# Fitting a nanobody to a glycoside hydrolase surface

The surface this nanobody covers is a patch of strands, an adjoining helix and the loops around them. It belongs to the target, a Bacteroidota protein annotated as containing a glycoside hydrolase family 97 C-terminal domain. All structures and binding effects here are model predictions, and experiments might show something different.

Target sequence: MDISKINPNNHSHVNSTLANQLALYVTMYSPLQMAADLPENYDRFPDAFQFIKDVAIDWERSIYVEAEPGQYITIARKAKESQDWYVGNVNGNDGRNSTLSLKFLDEGKSYLATVYMDGPDADYKLNPQSYKIVSGRVDSKTVLKLHSAVAGGYAISIKALNDVQQAKKVKKLKLK

Starting nanobody sequence: EVQLVESGGGLVQAGGSLRLSCVASGITLEGSLIAWYRQPPGNERDWVATIFGDIIWYADSVKGRFTVSRDNAKNTLYLQMNSLEPEDTATYYCWDLFRQIWGQGTLVTVSS

Here is the predicted structure of the unmutated complex.
């Protein structure tokens, strides 16, 4: 996809993809600062900005799922007084294919995961607002395979499904 | 305006010490993943050290000689470099992974 069709008039001021920017609400300790940094895109991408409305601001537990110092990091955080988890992945100078195990989730529970990720042609210079959103049921045995662009990433909301009958109605997340 | 500005570089004799600073403006360093990189003359950029929260990582080549710290009140990252060697000669950069920004660099020259 040609970046000129997305941003025909101006060079982008962003240094990362939209999915990477959503992930910052999980990876940074001060998510209110990130809300101030993204106000202009709120009306243009209401489905992607749903993550900002959903994400917690206080955490009871944080797990460094993976890290290569200075190049990428993936963090899972559990919201305070909640069963919900959020995952953020930010990448630097290289695109990556990555594997995310959800083994940090409570055994025996089901969750609704909503994944906000780079689109197949995302590029922080050419197509920074190319994204994809998928959702489905996950549990502690789920493994996701994700592709991220240069300066890309993903954000995931993982909300507990406490009603067993309702959880069975949610289709399993397929992301390979 | 968002930027990172390094300072504190200069000429130093082998065995000496320098302290580099990286001052952030327009953004807050606390809560971000910040790294020091260096680029020796005519070579590729090398990772030196990273700080995120209370966790600090060092490249093997500098471990025990370099120390990273962060002063949140001054919005500043430091690199204390001790026991400098001619191989440490490079332009030193700070890098904010989450915001994908580089500083402009500060030159360190270690003479034998």
């Amino acid at each position: 996809m040609d970046i000129s069709k997305i941003n025909p008039n101006n060079h982008s001021h962003v240094n990362s993809t939209l999915a990477n920017q959503l992930a910052l609400y999980v990876t940074m300790y001060s998510p209110l600062q990130m809300a101030a940094d993204l106000p202009e895109n709120y009306d243009r991408f209401p489905d992607a900005f749903q993550f900002i409305k959903d994400v917690a601001i206080d955490w009871e537990r944080s797990i460094y799922v993976e890290a290569e110092p200075g190049q990428y990091i993936t963090i899972a955080r559990k919201a305070k007084e909640s069963q919900d988890w959020y995952v953020g992945n930010v990448n630097g100078n290289d695109g990556r294919n990555s594997t995310l195990s959800l083994k940090f989730l409570d055994e025996g529970k089901s969750y609704l995961a909503t994944v906000y990720m780079d689109g197949p042609d995302a590029d922080y210079k050419l197509n920074p607002q190319s994204y994809k959103i998928v959702s489905g049921r996950v549990d502690s045995k789920t493994v996701l395979k994700l592709h991220s662009a240069v300066a890309g990433g993903y954000a995931i909301s993982i909300k507990a499904l406490n009603d067993v009958q309702q959880a069975k109605k949610v289709k399993k997340l397929k992301l390979k | 305006e968002v930027q990172l500005v390094e300072s504190g570089g200069g000429l130093v004799q082998a065995g000496g010490s320098l302290r580099l600073s990286c001052v952030a403006s327009g953004i807050t360093l606390e809560g971000s993943l910040i790294a020091w990189y260096r680029q020796p003359p005519g070579n590729e950029r090398d990772w030196v050290a990273t700080i995120f929260g209370d966790i600090i990582w060092y490249a093997d080549s500098v471990k025990g000689r370099f120390t990273v710290s962060r002063d949140n009140a001054k919005n500043t990252l430091y690199l204390q470099m001790n026991s400098l060697e001619p191989e440490d000669t490079a332009t030193y950069y700070c890098w904010d992974l989450f915001r994908q920004i580089w500083g402009q660099g500060t030159l360190v020259t270690v003479s034998s």

Residues are numbered sequentially along each chain, without an antibody numbering scheme. Every edit is to the binder, and each trial is built on and compared with the baseline, the best design so far.

At the start, the binder's CDR3 loop lays L97 against target Q71, Y72 and V90, and F98 against target L24, T27, M28, I73 and V90. In CDR2, F52 covers target Y64, I73 and I75, while the binder's W47, T50 and W57 gather around target P69.

## CDR3 and its surroundings

Trial 1 combines G31Q, I56L and Q100F, and predicted affinity increases over the starting design. In CDR1, G31 only grazes the target, whereas Q31 hydrogen bonds to the backbone of target Y29 and S30 and rests against S30 and Q33. In CDR3, Q100 lies against target N15 and A151 and bonds to the backbone of N91. F100 gives up that bond and spreads its ring over target G92, N93, Y124 and A151. Position 56 has no lasting contact either way. The new bonds and the aromatic packing may both help, but the credit cannot be divided. All three edits enter the baseline.

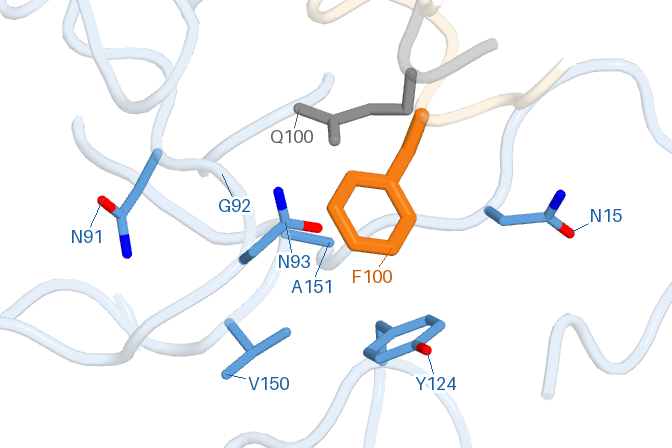
Q100F among target N15, G92, N93, Y124 and A151, with the old side chain gray, the new one orange and target residues blue. Here and below, any dashes link polar atoms that lie close in one sampled model; some don't hold up in repeat predictions, and the text doesn't count them.

Trial 2 makes R99A, which is predicted to bind better than the baseline. In the baseline, R99 lies against target M28 and forms a salt bridge with target D37; alanine merely brushes target N15. Meanwhile the binder's W95 gains a hydrogen bond to the backbone of target G70, and L97 gains contact with target Q71. An exposed salt bridge is often worth little, and removing the long side chain may let the loop settle. R99A is carried forward.

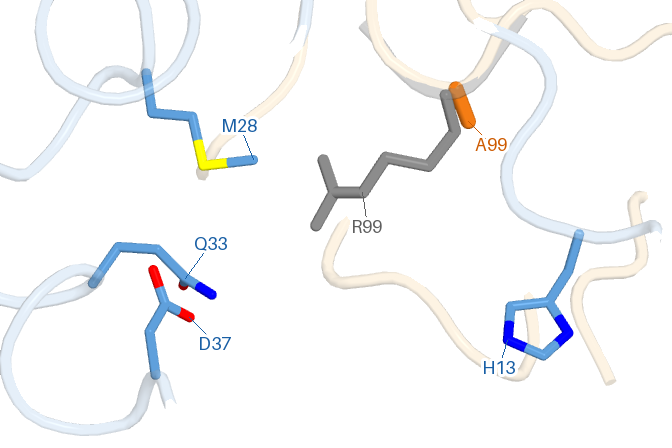
R99A with target H13, M28, Q33 and D37.

Trial 3 pairs A99L with F100Y, and the predicted call is worse binding. L99 reaches target M1 and V14. Y100 hydrogen bonds to target N93 but lacks the contacts with N15 and V150 that F100 makes in this baseline. The W95 and L97 contacts gained in trial 2 also disappear. The added bulk may shift the loop, though either edit could be responsible. Neither is kept.

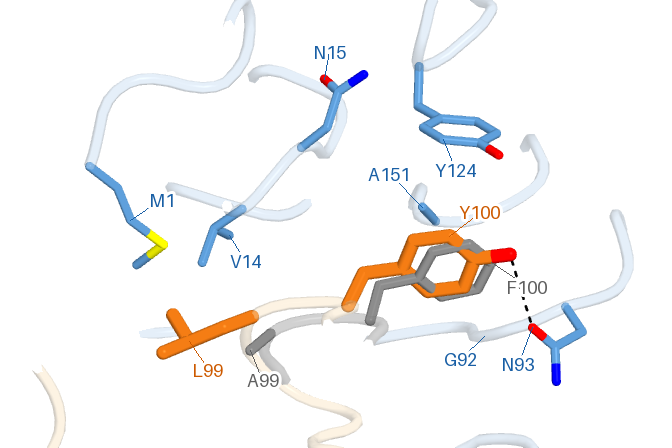
A99L and F100Y with target M1, V14, N15, N93 and Y124.

Trial 4 introduces L97F. Judged against the baseline, its modelled hold on the target is far looser. The ring keeps leucine's partners, target Q71, Y72 and V90, and adds G70, I73, N91 and G92. However, the binder's W95 loses both its packing and its hydrogen bond at target G70, and Q31 loses its bond to target S30. The site seems sized for leucine, so that a larger side chain touches more at its neighbours' expense. L97 stays.

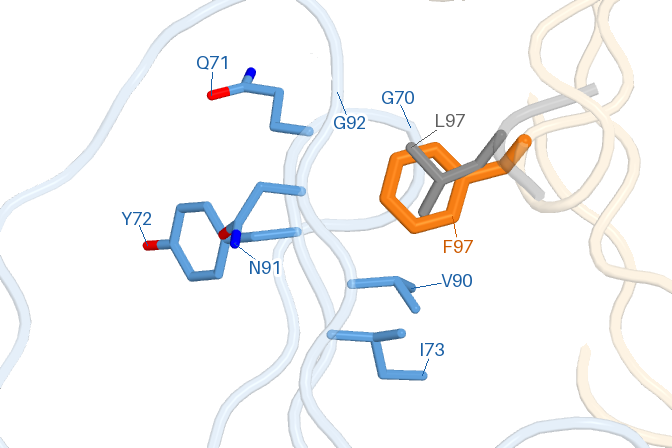
L97F with target G70, Q71, Y72, I73 and V90.

Trial 5 makes F98I, and the variant is expected to lose a great deal of affinity. F98 bridges target L24 and T27 on the helix, the adjacent M28, and I73 and V90 on the strands. With isoleucine, no reliable bound arrangement emerges, so new contacts cannot be described. Hydrophobic character alone appears insufficient: a shorter, branched side chain probably cannot fill the space of a flat ring. F98 stays.

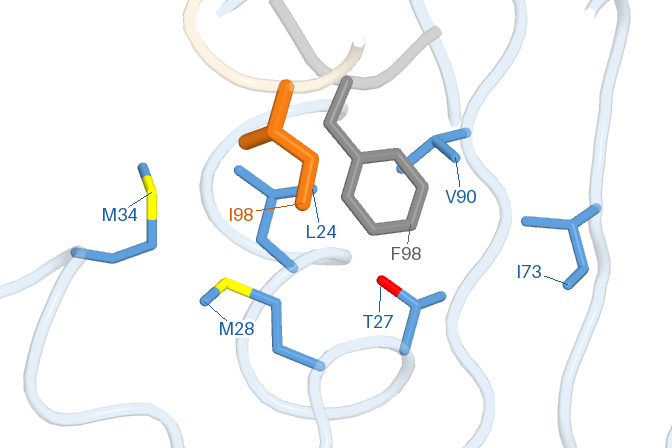
F98I with target L24, T27, M28, I73 and V90.

## The target's strands and helix

Trial 6 tests I55V, and the predicted verdict is neutral. In CDR2, I55 rests on target Y64, which the shorter valine hardly reaches. The binder's framework residue Y37 also loses its hydrogen bond to the backbone of target G70. Neither contact seems to contribute much, and the baseline keeps I55.

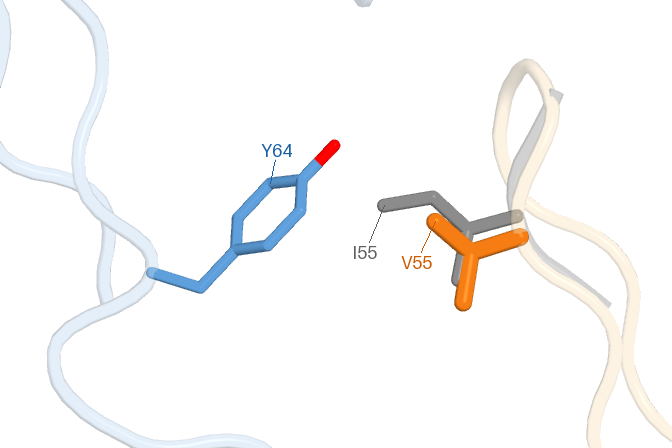
I55V beside target Y64.

Trial 7 combines L97N, F98W and F100Y, and predicted affinity decreases sharply. The variant cannot be placed on the target with confidence. Asparagine puts a polar amide where leucine meets target Y72 and V90, tryptophan enlarges the ring beside target L24, and tyrosine adds a hydroxyl at position 100. Any of these could disturb CDR3, and none is adopted.

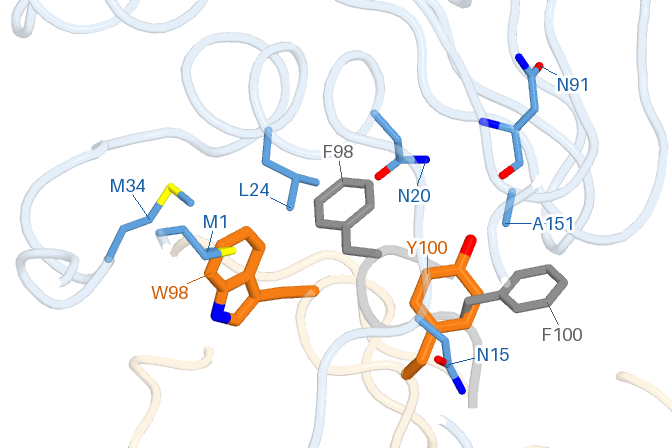
F98W and F100Y with target N15, N20, L24, N91 and A151.

Trial 8 pairs S32H with F52Y, and the prediction comes out better than the baseline. Y52 preserves phenylalanine's packing against target Y29, Y64, I73 and I75, and adds hydrogen bonds to target R77 and the backbone of T27. In CDR1, S32 has no lasting contact, while H32 rests on target M28. A hydroxyl plausibly suits position 52 because polar partners wait at the edge of the hydrophobic patch, although the histidine may contribute as well. Both edits join the baseline.

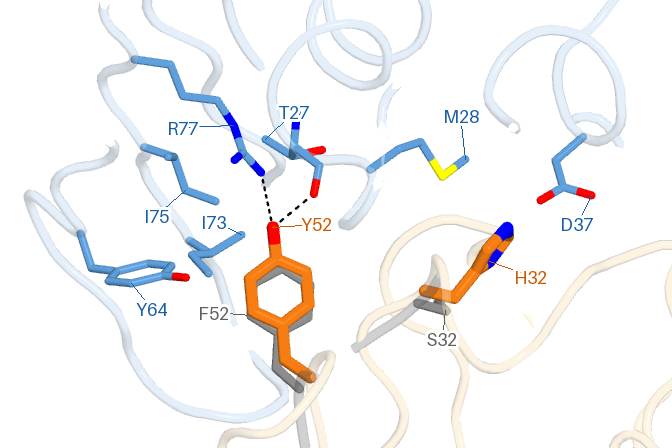
F52Y and S32H with target T27, M28, Y64, I73, I75 and R77.

Trial 9 combines T28L, E30K and I55T, and the predicted call is no real difference. In CDR1, position 28 only skims target Q33 and position 30 only skims target Y29, before and after. Even a charge reversal may matter little with so slight a contact. T55 still lies against target Y64 and adds a hydrogen bond to it, without evident net benefit. The baseline is unchanged.

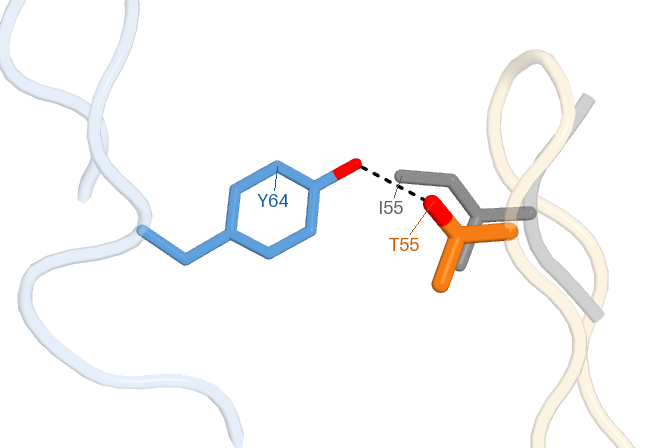
I55T beside target Y64.

## Contacts with the target's loops

Trial 10 pairs H32P with F100A. Judged against the baseline, the predicted hold is much looser, and no dependable complex emerges. Proline removes the ring that meets target M28 and restricts the CDR1 backbone. Alanine removes the ring that covers target N15, G92, N93, Y124, V150 and A151. Either change could be costly, and both are dropped.

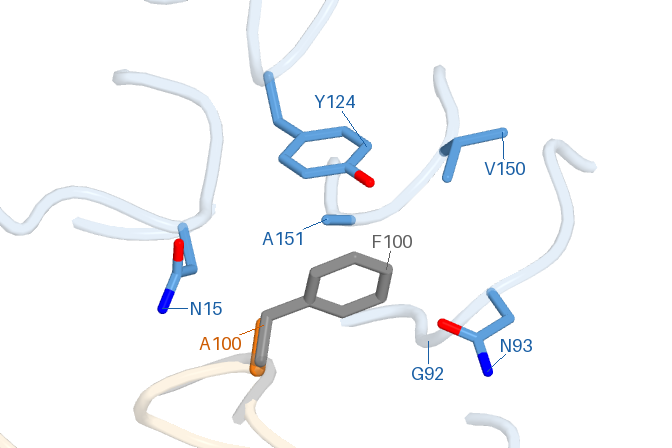
F100A with target N15, G92, N93, Y124, V150 and A151.

Trial 11 combines T28L, L29V and I55T, and the variant is expected to keep roughly the baseline's affinity. L28 loses threonine's faint touch on target Q33, and position 29 makes no lasting contact as leucine or valine. T55 again hydrogen bonds to target Y64, which the binder's W57 now also touches. Together with trials 6 and 9, this suggests that position 55 accepts modest side chains, polar or not. The edits are not carried forward.

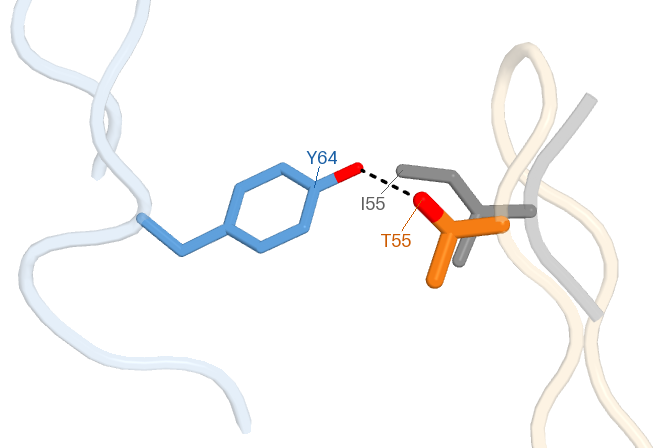
I55T with target Y64.

Trial 12 combines D54G, L97P and F98Y, and the predicted verdict is a large loss. No trustworthy binding geometry is found. D54, in CDR2, only grazes target Y29, so suspicion falls more on CDR3. Proline constrains that loop and removes leucine's reach, while tyrosine brings a hydroxyl into the largely nonpolar site around target L24, I73 and V90. The causes cannot be separated, and the baseline stands.

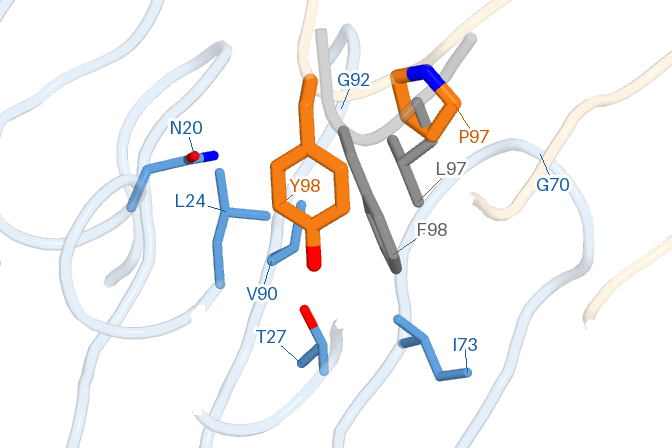
F98Y and L97P laid onto the earlier design's pose, with target L24, T27, G70, I73 and V90.

Trial 13 pairs Y52S with D54G, and predicted affinity decreases greatly. Here too the binder's placement is uncertain. Serine retains a hydroxyl, but lacks the ring that covers target Y29, Y64, I73 and I75 and carries that hydroxyl out to T27 and R77. Losing the ring is the likelier cause, though glycine may also loosen CDR2. Neither edit is kept.

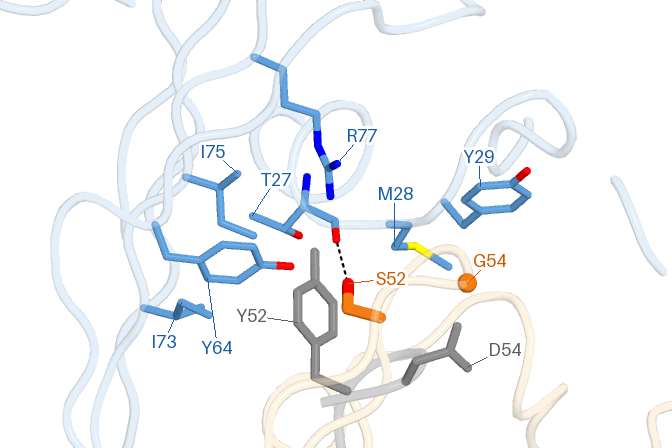
Y52S and D54G with target T27, Y29, Y64, I73, I75 and R77.

Trial 14 combines T28I, E30R and F100E, and is predicted to bind far worse than the baseline. I28 makes no lasting contact, and R30 settles against target Y29. E100 keeps target N15 and A151 and hydrogen bonds to N20, but abandons G92, N93, Y124 and V150. The binder's Q31 also loses a bond to the backbone of target Y29. A carboxylate is probably a poor substitute for the broad ring, although the CDR1 edits may share the cost. All three are discarded.

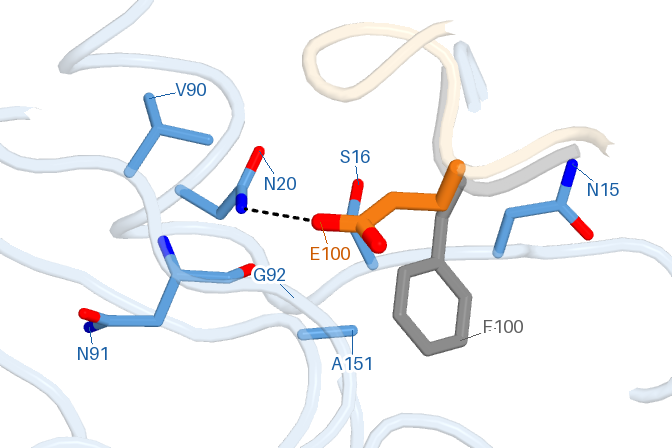
F100E with target N15, N20, G92 and A151.

Trial 15 combines T28E, W57T and F100R, and the predicted call is worse binding. R100 lies along target Y124 and A151 and hydrogen bonds to N93 and the backbone of N15 and G92, but no longer reaches V150. T57 lacks tryptophan's contact with target P69, and the binder's T50 loses P69 too. E28 has no lasting partner. The new bonds apparently fail to repay the packing lost across these sites, and the baseline is retained.

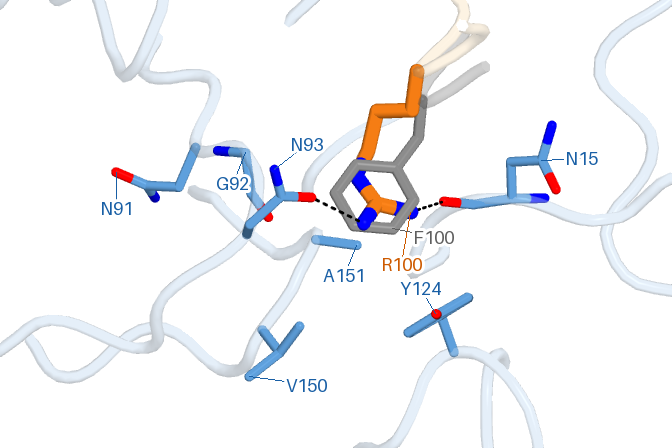
F100R with target N15, G92, N93, Y124 and A151.

## Around the CDR1 and CDR2 loops

Trial 16 makes G53Q. Judged against the baseline, its modelled hold is looser. G53 scarcely meets target Y29, while glutamine hydrogen bonds to target Y64. In exchange, the binder's Y52 loses contact with target Y29, and Q31 loses its backbone-to-backbone bond with Y29 and its packing on target S30. Glycine may supply the room or the backbone shape that lets both binder loops approach this stretch. G53 stays.

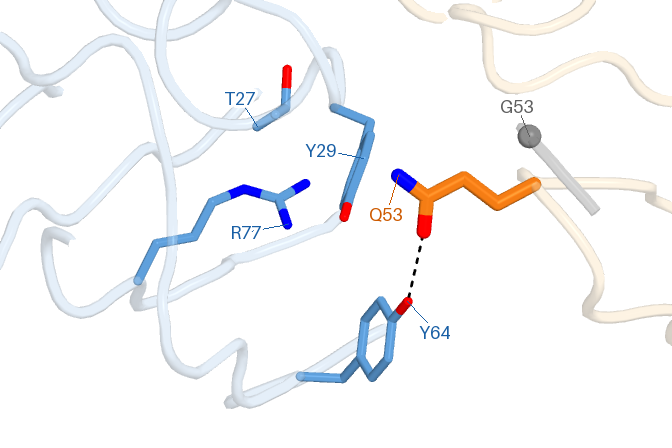
G53Q with target T27, Y29, Y64 and R77.

Trial 17 pairs L33M with L97D, and the variant is expected to lose much of its affinity. It yields no convincing bound structure. Methionine preserves the hydrophobic character of L33, which touches target I73 from CDR1. Aspartate instead brings a charge to leucine's site by target Y72 and V90, where shedding water would be expensive. L97D is therefore the stronger suspect, though it is not tested alone. Both leucines remain.

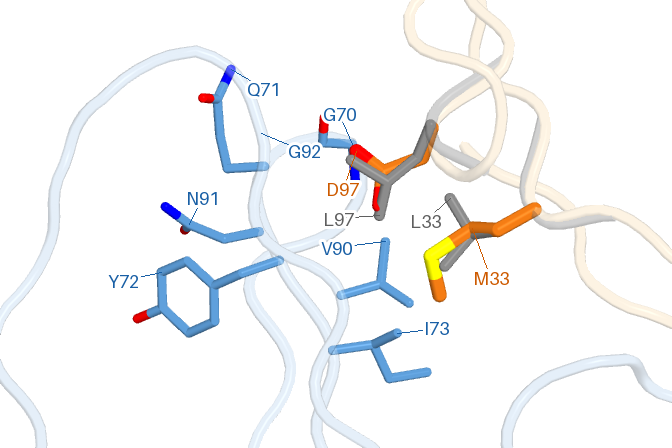
L97D and L33M laid onto the earlier design's pose, with target Q71, Y72, I73 and V90.

Trial 18 pairs T28W with F100Y, and the predicted verdict is a loss. W28 reaches target I6. Y100 keeps most of phenylalanine's packing and bonds to target N93, but loses V150, and the binder's W95 loses contact with N93. The resemblance to trial 3 suggests that the hydroxyl fits poorly, but both trials include another edit. The baseline is unchanged.

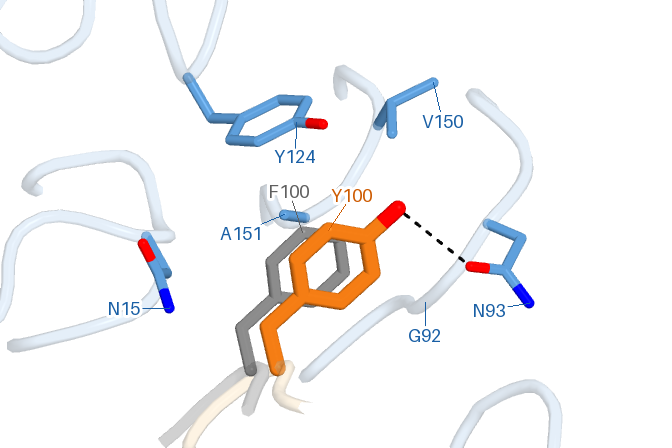
F100Y with target N15, G92, N93, Y124, V150 and A151.

## The assembled interface

The best design overall is that of trial 8, carrying G31Q, S32H, F52Y, I56L, R99A and Q100F. It is predicted to bind far better than the start, and its interface is modelled with confidence.

Final nanobody sequence: EVQLVESGGGLVQAGGSLRLSCVASGITLEQHLIAWYRQPPGNERDWVATIYGDILWYADSVKGRFTVSRDNAKNTLYLQMNSLEPEDTATYYCWDLFAFIWGQGTLVTVSS

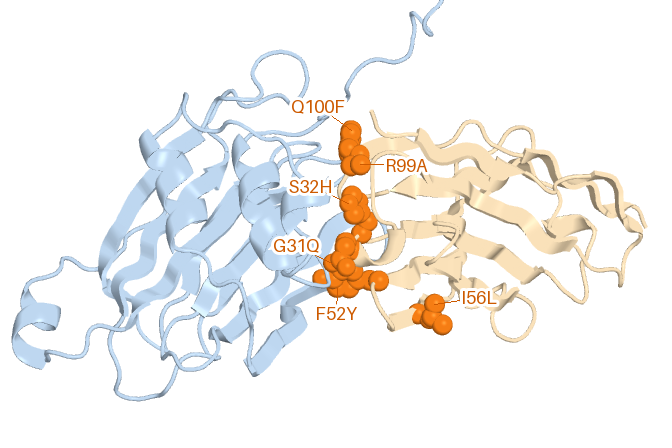
The whole final complex, with the target pale blue, the binder pale orange and the side chains that differ from the start as orange spheres.

The predictions favor a closely fitted hydrophobic CDR3: leucine at 97 against target Y72 and V90, phenylalanine at 98 between helix and strands, and a small alanine at 99. They also favor phenylalanine at 100 over target Y124, V150 and A151, though that position is only ever changed alongside others.

In CDR2, the favored arrangement is tyrosine at 52, with its ring on the target's strands and its hydroxyl toward target T27 and R77, followed by glycine at 53 and with W57 kept on target P69. In CDR1, it is glutamine at 31 bonding to the backbone of target Y29 and S30, and histidine at 32 on target M28. Binder positions 28 to 30 and 55 tolerate some substitutions.

The predictions weigh against enlarging L97, reshaping F98, stripping the rings from 52 or 100, and placing charges at 97 or 100. On this surface, they favor a new hydrogen bond or contact only when the surrounding fit survives it.